# Side-chain substitutions in a nanobody directed at a bacterial MmcQ-like protein

## The starting design

The starting design was a 112-residue nanobody (VHH), modelled against a patch of loops and adjoining strands on a bacterial MmcQ-like protein.

Target sequence: MTKRQLINYCLEHYDCILDYPFDEVTAVMKLTANQKMFALIAERNESVYINLKCNPDEALILRDQFGCITEGYHMNKKHWNTVIQDGDVPFELVQTMMDNSYDLVKPKMKK

Starting nanobody sequence: EVQLVESGGGLVQAGGSLRLSCVASGITISGDQLAWYRQPPGNERDWVATIEAGYASYADSVKGRFTVSRDNAKNTLYLQMNSLEPEDTATYYCWDWDNLIWGQGTLVTVSS

In silico complex, binder last:
Amino acid sequence: MTKRQLINYCLEHYDCILDYPFDEVTAVMKLTANQKMFALIAERNESVYINLKCNPDEALILRDQFGCITEGYHMNKKHWNTVIQDGDVPFELVQTMMDNSYDLVKPKMKK
Amino acid sequence: EVQLVESGGGLVQAGGSLRLSCVASGITISGDQLAWYRQPPGNERDWVATIEAGYASYADSVKGRFTVSRDNAKNTLYLQMNSLEPEDTATYYCWDWDNLIWGQGTLVTVSS
Repeated sequence: MTKRQLINYCLEHYDCILDYPFDEVTAVMKLTANQKMFALIAERNESVYINLKCNPDEALILRDQFGCITEGYHMNKKHWNTVIQDGDVPFELVQTMMDNSYDLVKPKMKK
Repeated sequence: EVQLVESGGGLVQAGGSLRLSCVASGITISGDQLAWYRQPPGNERDWVATIEAGYASYADSVKGRFTVSRDNAKNTLYLQMNSLEPEDTATYYCWDWDNLIWGQGTLVTVSS
């Protein structure tokens, strides 16, 4: 998927906004509820990548199973994965990882 | 108002040391993922170091020379820079991954 396709997917499926707080080209998807980042979408070496929050134990398993999934690029390597969009990654995996990242970052509901 | 303010930059001879500070106001930075970046003159901003909880990581070019740390009581992030080289000349910025804000930067000039 392209950078724009990932951005549009996030805007359609999550209650979030697009921002560029880091630089002019690094897209940050922020939850409307708390303004916290759940996805970072950028390009490096002509490849698109997405950084997503992940449970530490699950992050290690994913990195071991998929070569396109690495430690978070210049981020906390324990809680963030980088997924490289090189054409071989199953989109269903990326969808699951986005869902999990969103859920990990969203605030708890109180009644 | 939430802001990050860097200080401690200046002119230093090669082989020297400096300690940079980044003071946060309007937020508490304990528990945040914090980073130092630097922008050499005429170049893009480069990653230097990241700290979260007790975990720190460094760019290869500074590993062993720079140490990132924080003092939660002072709401401050530090960068201890030792064995400085002319290639370390840059404006140094702190960045907070949780609040998504930059500091204003502090200039470090390392002369031969």

On one side of the site, CDR3 and nearby framework residues gathered around the target's Pro21 and Phe22. The binder's Trp95 lay against both, Tyr37 touched Phe22, and Trp102 met that ring while hydrogen bonding to the backbone of the pair. Binder Trp97 contacted the target's Phe22, Met37, Leu40 and Met75, and binder Leu100 reached Pro21, Lys30 and Met37. The backbone of binder Asp98 hydrogen bonded to target Lys36.

On the other side lay the target loop running from His74 to His79. There the binder's Trp47 rested on His74, Gln33 of CDR1 touched Met75 and Asn76 and hydrogen bonded to the latter's backbone, and Glu52 of CDR2 hydrogen bonded to Asn76.

All structures and changes in binding described here were computed, and none was measured. Residues are numbered sequentially along each chain, not by an antibody scheme. Each design was made from, and compared with, the running best, initially the starting design.

## W95F+L100T

W95F+L100T was predicted to destabilize the complex severely and was discarded. Trp95 and Leu100 had both contacted target Pro21, and the variant could not be placed reliably. A smaller ring and a shorter, more polar side chain probably covered this hydrophobic patch less well, although their effects could not be separated.

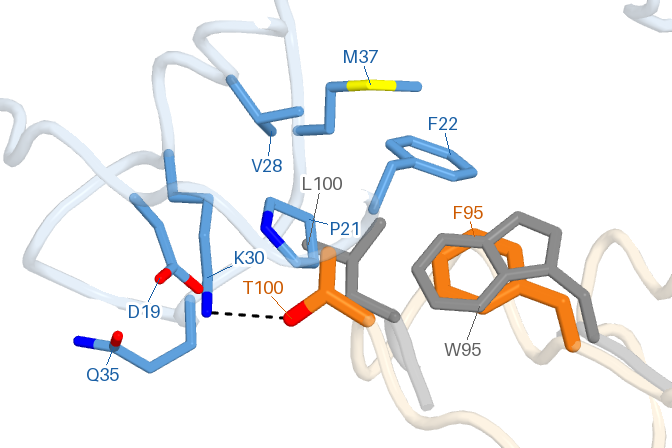
W95F+L100T, with old side chains in gray, new ones in orange, and target residues including Pro21, Phe22 and Met37 in blue. Only one of the repeated predictions is pictured each time, with dashes for its possible hydrogen bonds; the text goes by what most predictions agree on, which may be fewer bonds.

## W97D

With W97D, the modelled interface deteriorated sharply. The tryptophan had lain among the target's Phe22, Met37, Leu40 and Met75, and no dependable binding mode emerged without it. Aspartate presumably left that space unfilled and brought a charge into nonpolar surroundings.

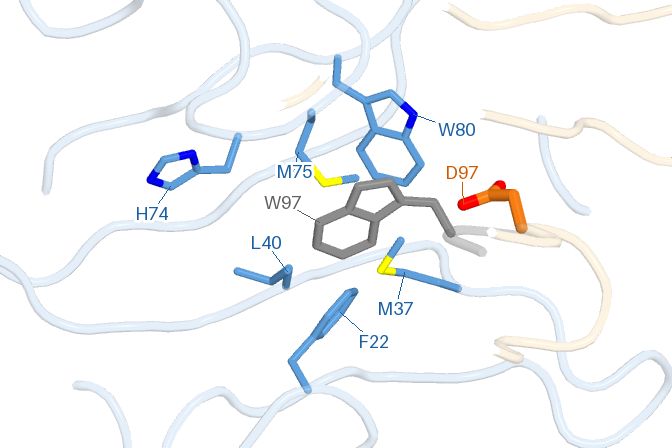
W97D beside target Phe22, Met37, Leu40 and Met75.

## N99K

N99K left the ranking essentially unchanged and was not adopted. Asn99 had only grazed target Lys36, and the lysine found no lasting partner, suggesting that this side chain contributed little.

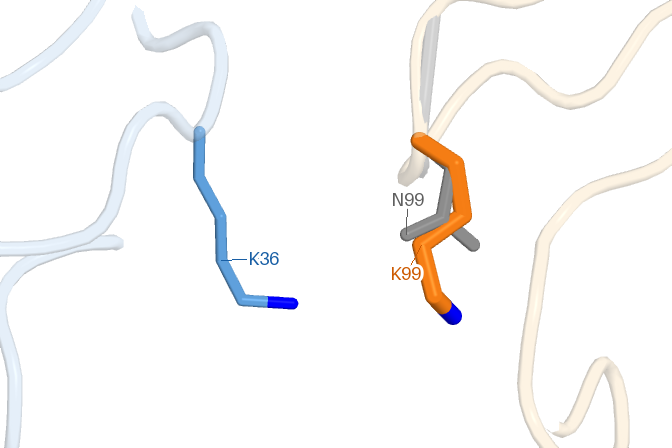
N99K near target Lys36.

## Q33M+T50L

Q33M+T50L was predicted to stabilize the complex and became the running best. Met33 gave up the glutamine's hydrogen bond but stayed against target Met75 and Asn76 and also reached Trp80. Whereas Thr50 had only brushed target His74, Leu50 settled against Met75 and Asn76. The binder's Tyr55 also gained contact with Asn76. Fuller nonpolar packing around this loop plausibly outweighed the lost bond, though neither substitution was made alone.

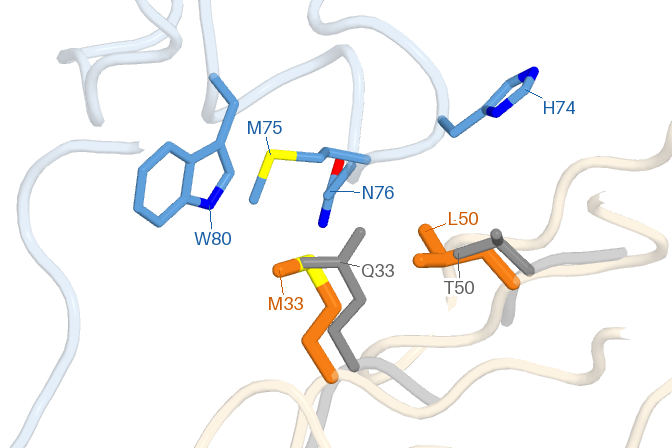
Q33M+T50L with target His74, Met75, Asn76 and Trp80.

## E52S+L100D

The design carrying E52S+L100D ranked far worse. Its placement was too uncertain for new contacts to be assigned. Serine may have been too short to reproduce the hydrogen bond from Glu52 to target Asn76, while aspartate seemed ill suited to the nonpolar surfaces of target Pro21 and Met37, despite the nearby Lys30.

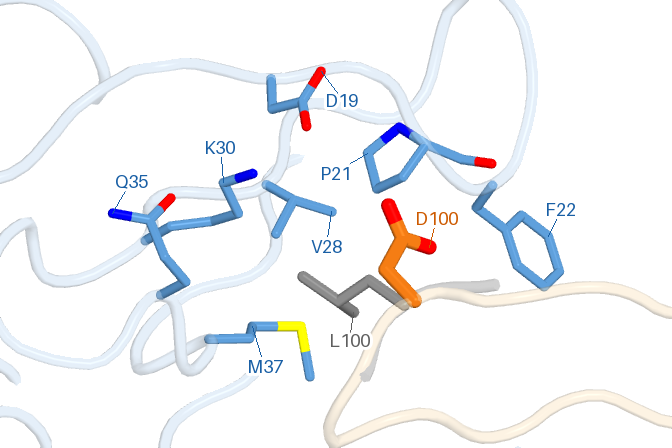
L100D laid onto the earlier design's pose, near target Pro21, Lys30 and Met37.

## L50F+Y55F

L50F+Y55F caused a large deterioration of the modelled interface. Phe50 retained target Asn76 but lost Met75. Tyr55 had lain along target Asn76, Lys77 and Lys78 and hydrogen bonded to the Lys77 backbone, whereas Phe55 made no persistent contact, suggesting that the hydroxyl had anchored the ring. A hydrogen bond gained between binder Trp102 and the target's Pro21 backbone did not compensate.

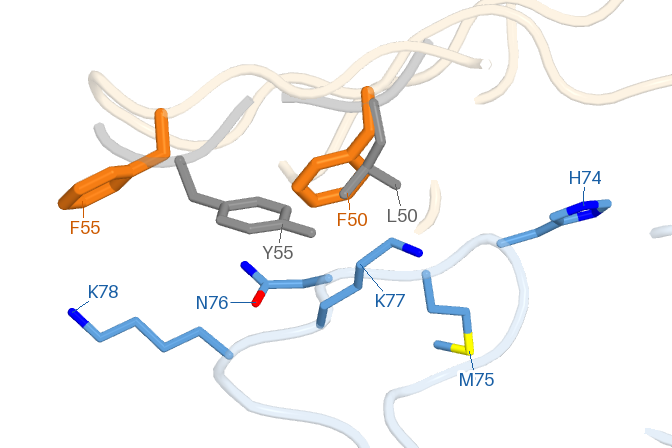
L50F+Y55F alongside the target segment from His74 to Lys78.

## E52F+Y55L

Strong destabilization was predicted for E52F+Y55L. The original residues had hydrogen bonded to target Asn76 and the Lys77 backbone, respectively, which neither new side chain could do. That loss was a plausible cause, but the variant gave no trustworthy geometry in which to check it.

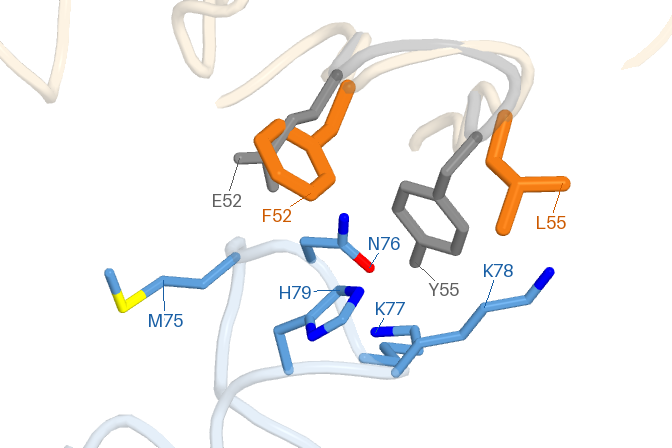
E52F+Y55L superimposed on the earlier design's pose, with target Asn76, Lys77 and Lys78.

## M33Q+L100I

M33Q+L100I ranked much worse than the running best. No reliable arrangement was found. The reversion probably sacrificed the methionine's reach to target Trp80, but the starting design had accommodated glutamine. Isoleucine, which branches closer to the backbone than leucine, may therefore also have fitted poorly against target Pro21, Lys30 and Met37.

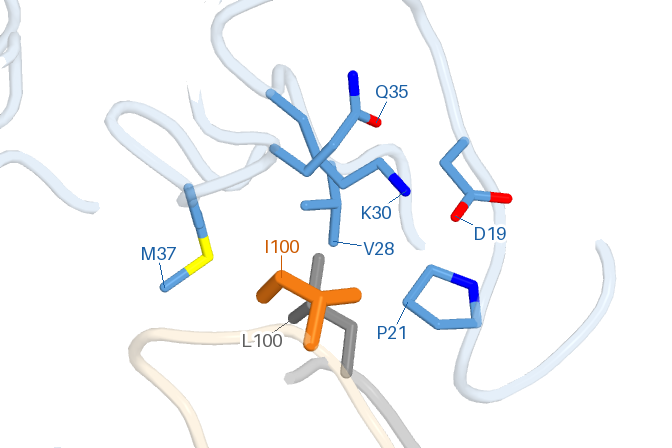
L100I among target Pro21, Val28, Lys30 and Met37.

## L50S

L50S was predicted to destabilize the complex, so leucine was retained. Serine left target Met75 and Asn76 and merely skimmed His74. In addition, binder Tyr55 lost its packing against Asn76 and Lys77, and binder Asp98 its bond to Lys36. This single substitution suggested that Leu50 both covered the loop and steadied contacts elsewhere.

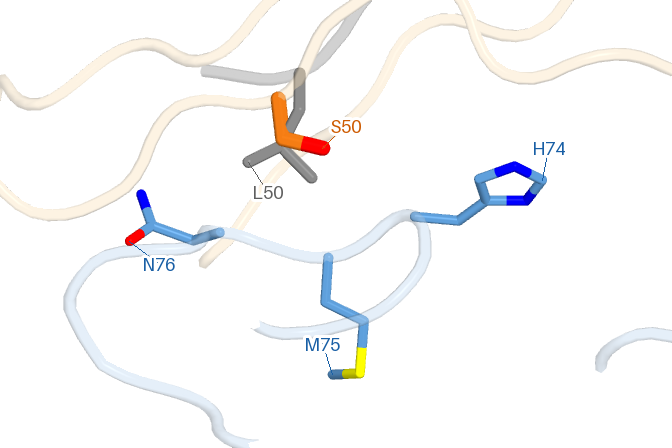
L50S facing target His74, Met75 and Asn76.

## W95V

The modelled interface deteriorated greatly with W95V, and the nanobody no longer took up a well-defined position. Valine was probably too small to replace the broad indole face that had covered target Pro21 and Phe22.

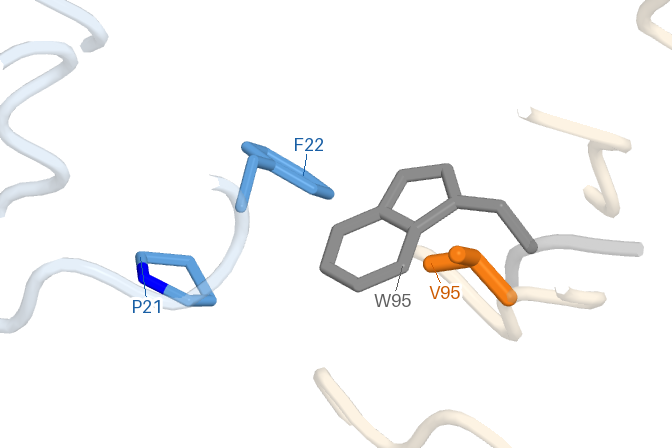
W95V next to target Pro21 and Phe22.

## L50I+D98F

L50I+D98F ranked far worse. Ile50 kept target Met75 but lost Asn76, and Phe98 leaned on target Lys36 without the earlier hydrogen bond. Because that bond had come from the binder's backbone, its loss hinted at a local shift of CDR3. Either substitution could have been responsible for the decline.

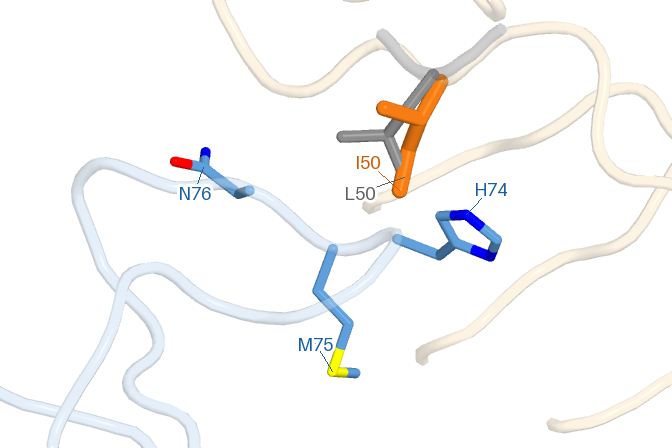
L50I with target His74, Met75 and Asn76.

## Y55H+W97L

Y55H+W97L was predicted to be strongly destabilizing. The new contacts could not be established. Leucine, although hydrophobic, probably could not span the target surface from Phe22 to Met75 as Trp97 had, and histidine may have fallen short of the target's Lys77 backbone.

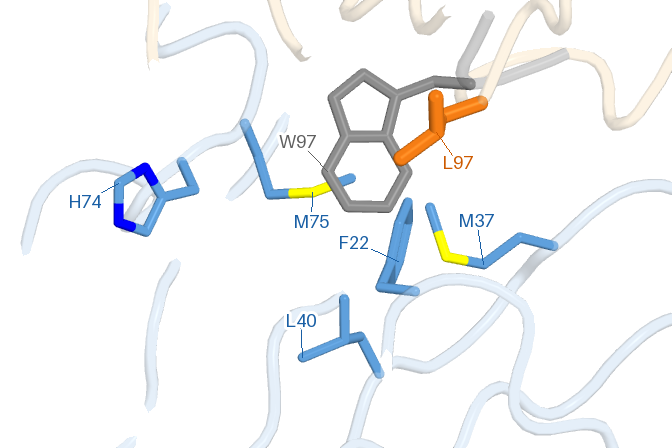
W97L amid target Phe22, Met37, Leu40 and Met75.

## Y55D

With Y55D the modelled interface improved, and the substitution joined Q33M+T50L in the running best. The tyrosine's contacts with target Asn76 and Lys77 disappeared, but Asp55 stayed against Lys78 and formed a salt bridge with it. Binder Leu100 also gained contact with target Val28. Pairing with the lysine's positive charge apparently suited this position better than the wider reach of an aromatic ring.

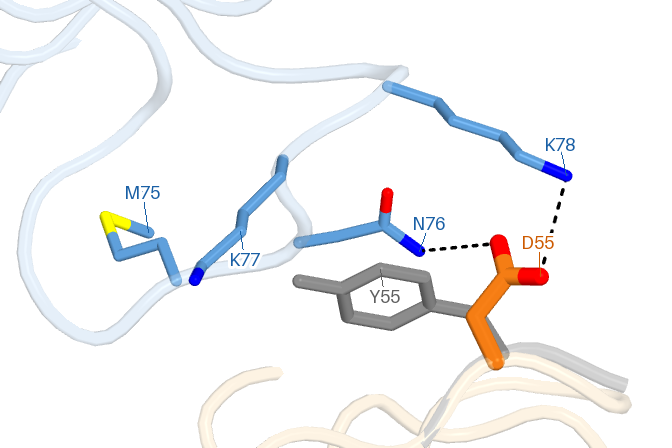
Y55D beside target Asn76, Lys77 and Lys78.

## A56T+Y58F

A56T+Y58F ranked better and was carried forward as the new running best. Neither CDR2 position engaged the target consistently before or after, so direct contacts did not explain the gain. The neighbouring Asp55, however, now lay against target Asn76 and hydrogen bonded to it, which suggested an indirect effect on the shape of CDR2.

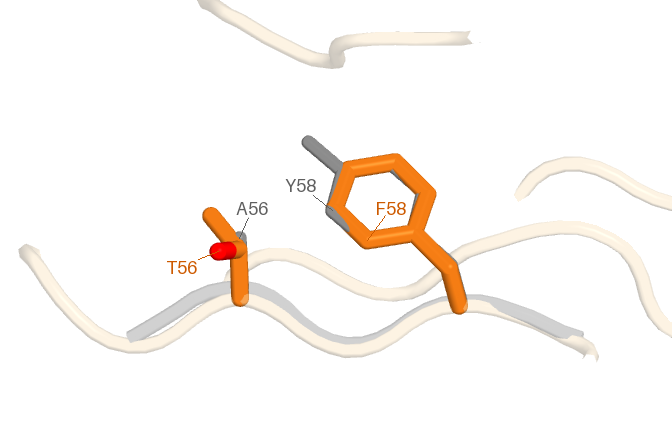
A56T+Y58F, with no target residue near enough to be drawn.

## D55I+L100V

D55I+L100V was predicted to destabilize the complex heavily, and no credible placement was obtained. Isoleucine could offer neither the salt bridge to target Lys78 nor the side-chain hydrogen bond to Asn76. Valine may also have been too short for the target's Pro21, Val28 and Lys30, the partners of Leu100 in the running best.

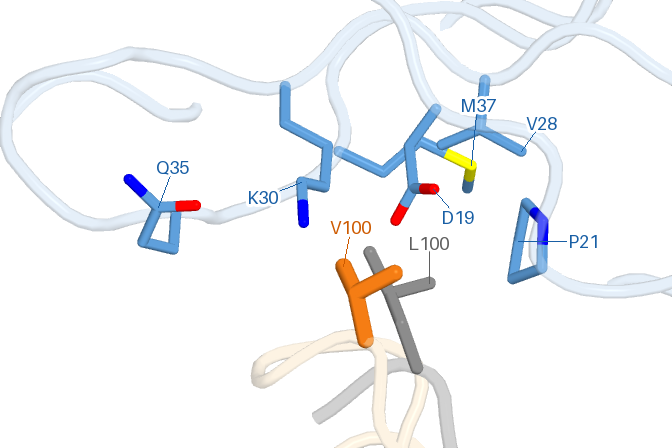
L100V near target Pro21, Val28 and Lys30.

## D55L+L100M

A steep deterioration of the modelled interface followed D55L+L100M. Leu55 still touched target Lys78 but lost the salt bridge and all contact with Asn76. Met100 kept target Pro21 while trading Val28 and Lys30 for Met37. Elsewhere, the binder's Met33 parted from Trp80, its Trp97 parted from Met75, and its Asp98 lost the bond to Lys36, as though the whole nanobody had shifted.

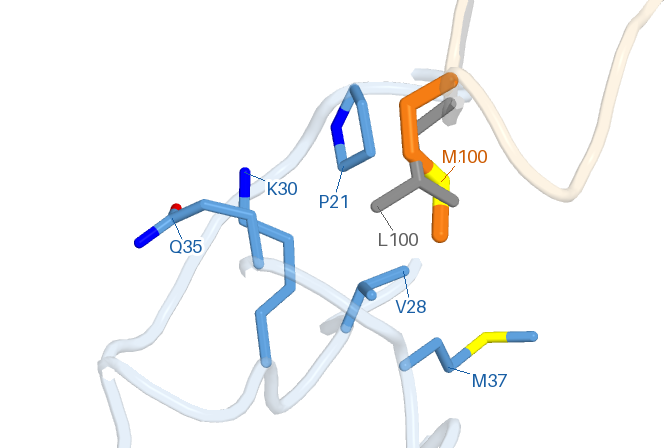
L100M with target Pro21, Val28, Lys30 and Met37.

## W95L

W95L ranked much worse. Leucine held on to target Phe22 but not Pro21. The binder's Tyr37 lost its contact with Phe22, Trp102 lost its hydrogen bond to that residue's backbone, and Asp55 no longer rested against target Asn76. Together with W95V, this implied that hydrophobicity alone was insufficient here and that the large ring helped to seat its neighbours.

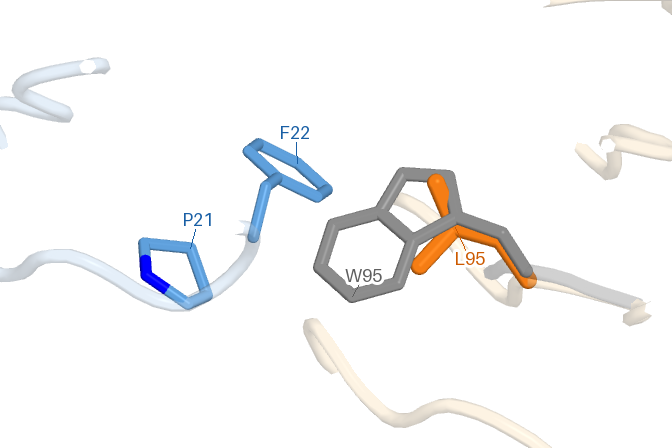
W95L opposite target Pro21 and Phe22.

## L50I+D55N

For L50I+D55N, the prediction was a large destabilization. Ile50 again contacted target Met75 without Asn76, and Asn55 made only glancing contact with Asn76 and Lys78. Since asparagine resembles aspartate in size, the missing charge was a likely factor, though the altered branching at position 50 may have mattered as much.

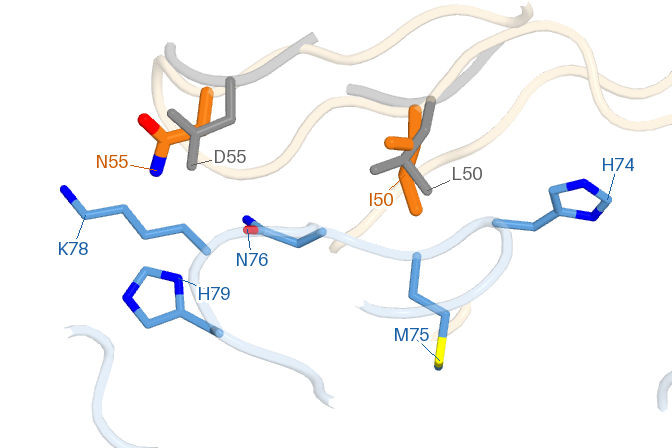
L50I+D55N alongside target Met75, Asn76 and Lys78.

## D55S

D55S ranked worse and was not kept. Serine lost the salt bridge to target Lys78 and scarcely reached Asn76, and a contact regained between binder Leu100 and target Met37 did not make up the difference. A small polar side chain thus appeared to be no substitute for the carboxylate.

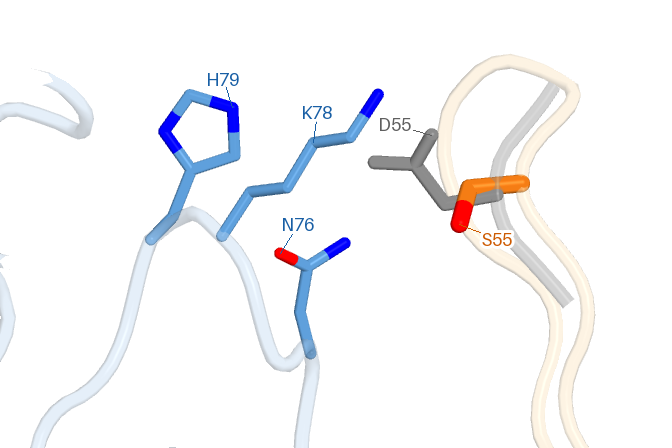
D55S near target Asn76, Lys78 and His79.

## The final design: Q33M+T50L+Y55D+A56T+Y58F

The best design overall carried Q33M+T50L+Y55D+A56T+Y58F. It ranked far better than the starting design, and its interface was predicted with confidence. All retained substitutions lay in CDR1 and CDR2.

Final nanobody sequence: EVQLVESGGGLVQAGGSLRLSCVASGITISGDMLAWYRQPPGNERDWVALIEAGDTSFADSVKGRFTVSRDNAKNTLYLQMNSLEPEDTATYYCWDWDNLIWGQGTLVTVSS

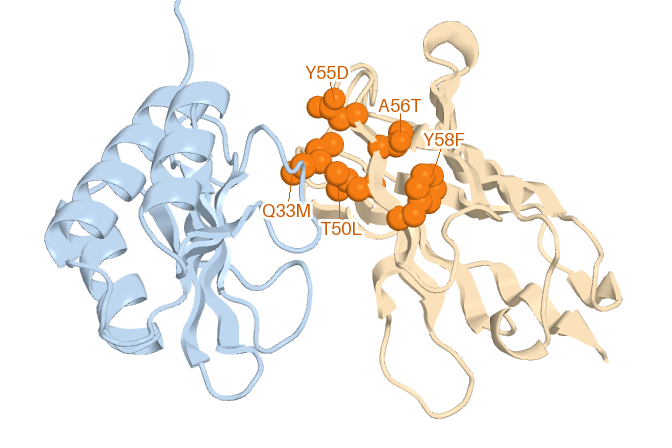
The whole final complex, with the target in pale blue, the binder in pale orange and side chains that differ from the start as orange spheres.

## What the predictions favored

Over the target's hydrophobic patch around Pro21, Phe22 and Met37, the predictions favored large aromatic side chains, namely the binder's Trp95 and Trp97. These were supported by framework Tyr37 and Trp102 and by the backbone bond from Asp98 to target Lys36. Leu100 was also best kept, although it was only ever replaced alongside another residue.

Along the target loop from His74 to Lys78, they favored the nonpolar pair Met33 and Leu50 against Met75 and Asn76, with binder Trp47 covering His74. Polar contacts came from Asp55, which paired with target Lys78 and hydrogen bonded to Asn76, and from Glu52, which also bonded to Asn76 but was never varied alone. Thr56 and Phe58 helped as a pair, apparently indirectly.

The changes to avoid were shrinking either CDR3 tryptophan, placing a charge in the hydrophobic patch, and removing the carboxylate at position 55. Even conservative exchanges of Leu50 or Leu100 appeared only in designs that ranked far worse, which suggested that this target called for a particular side-chain shape as well as nonpolar character.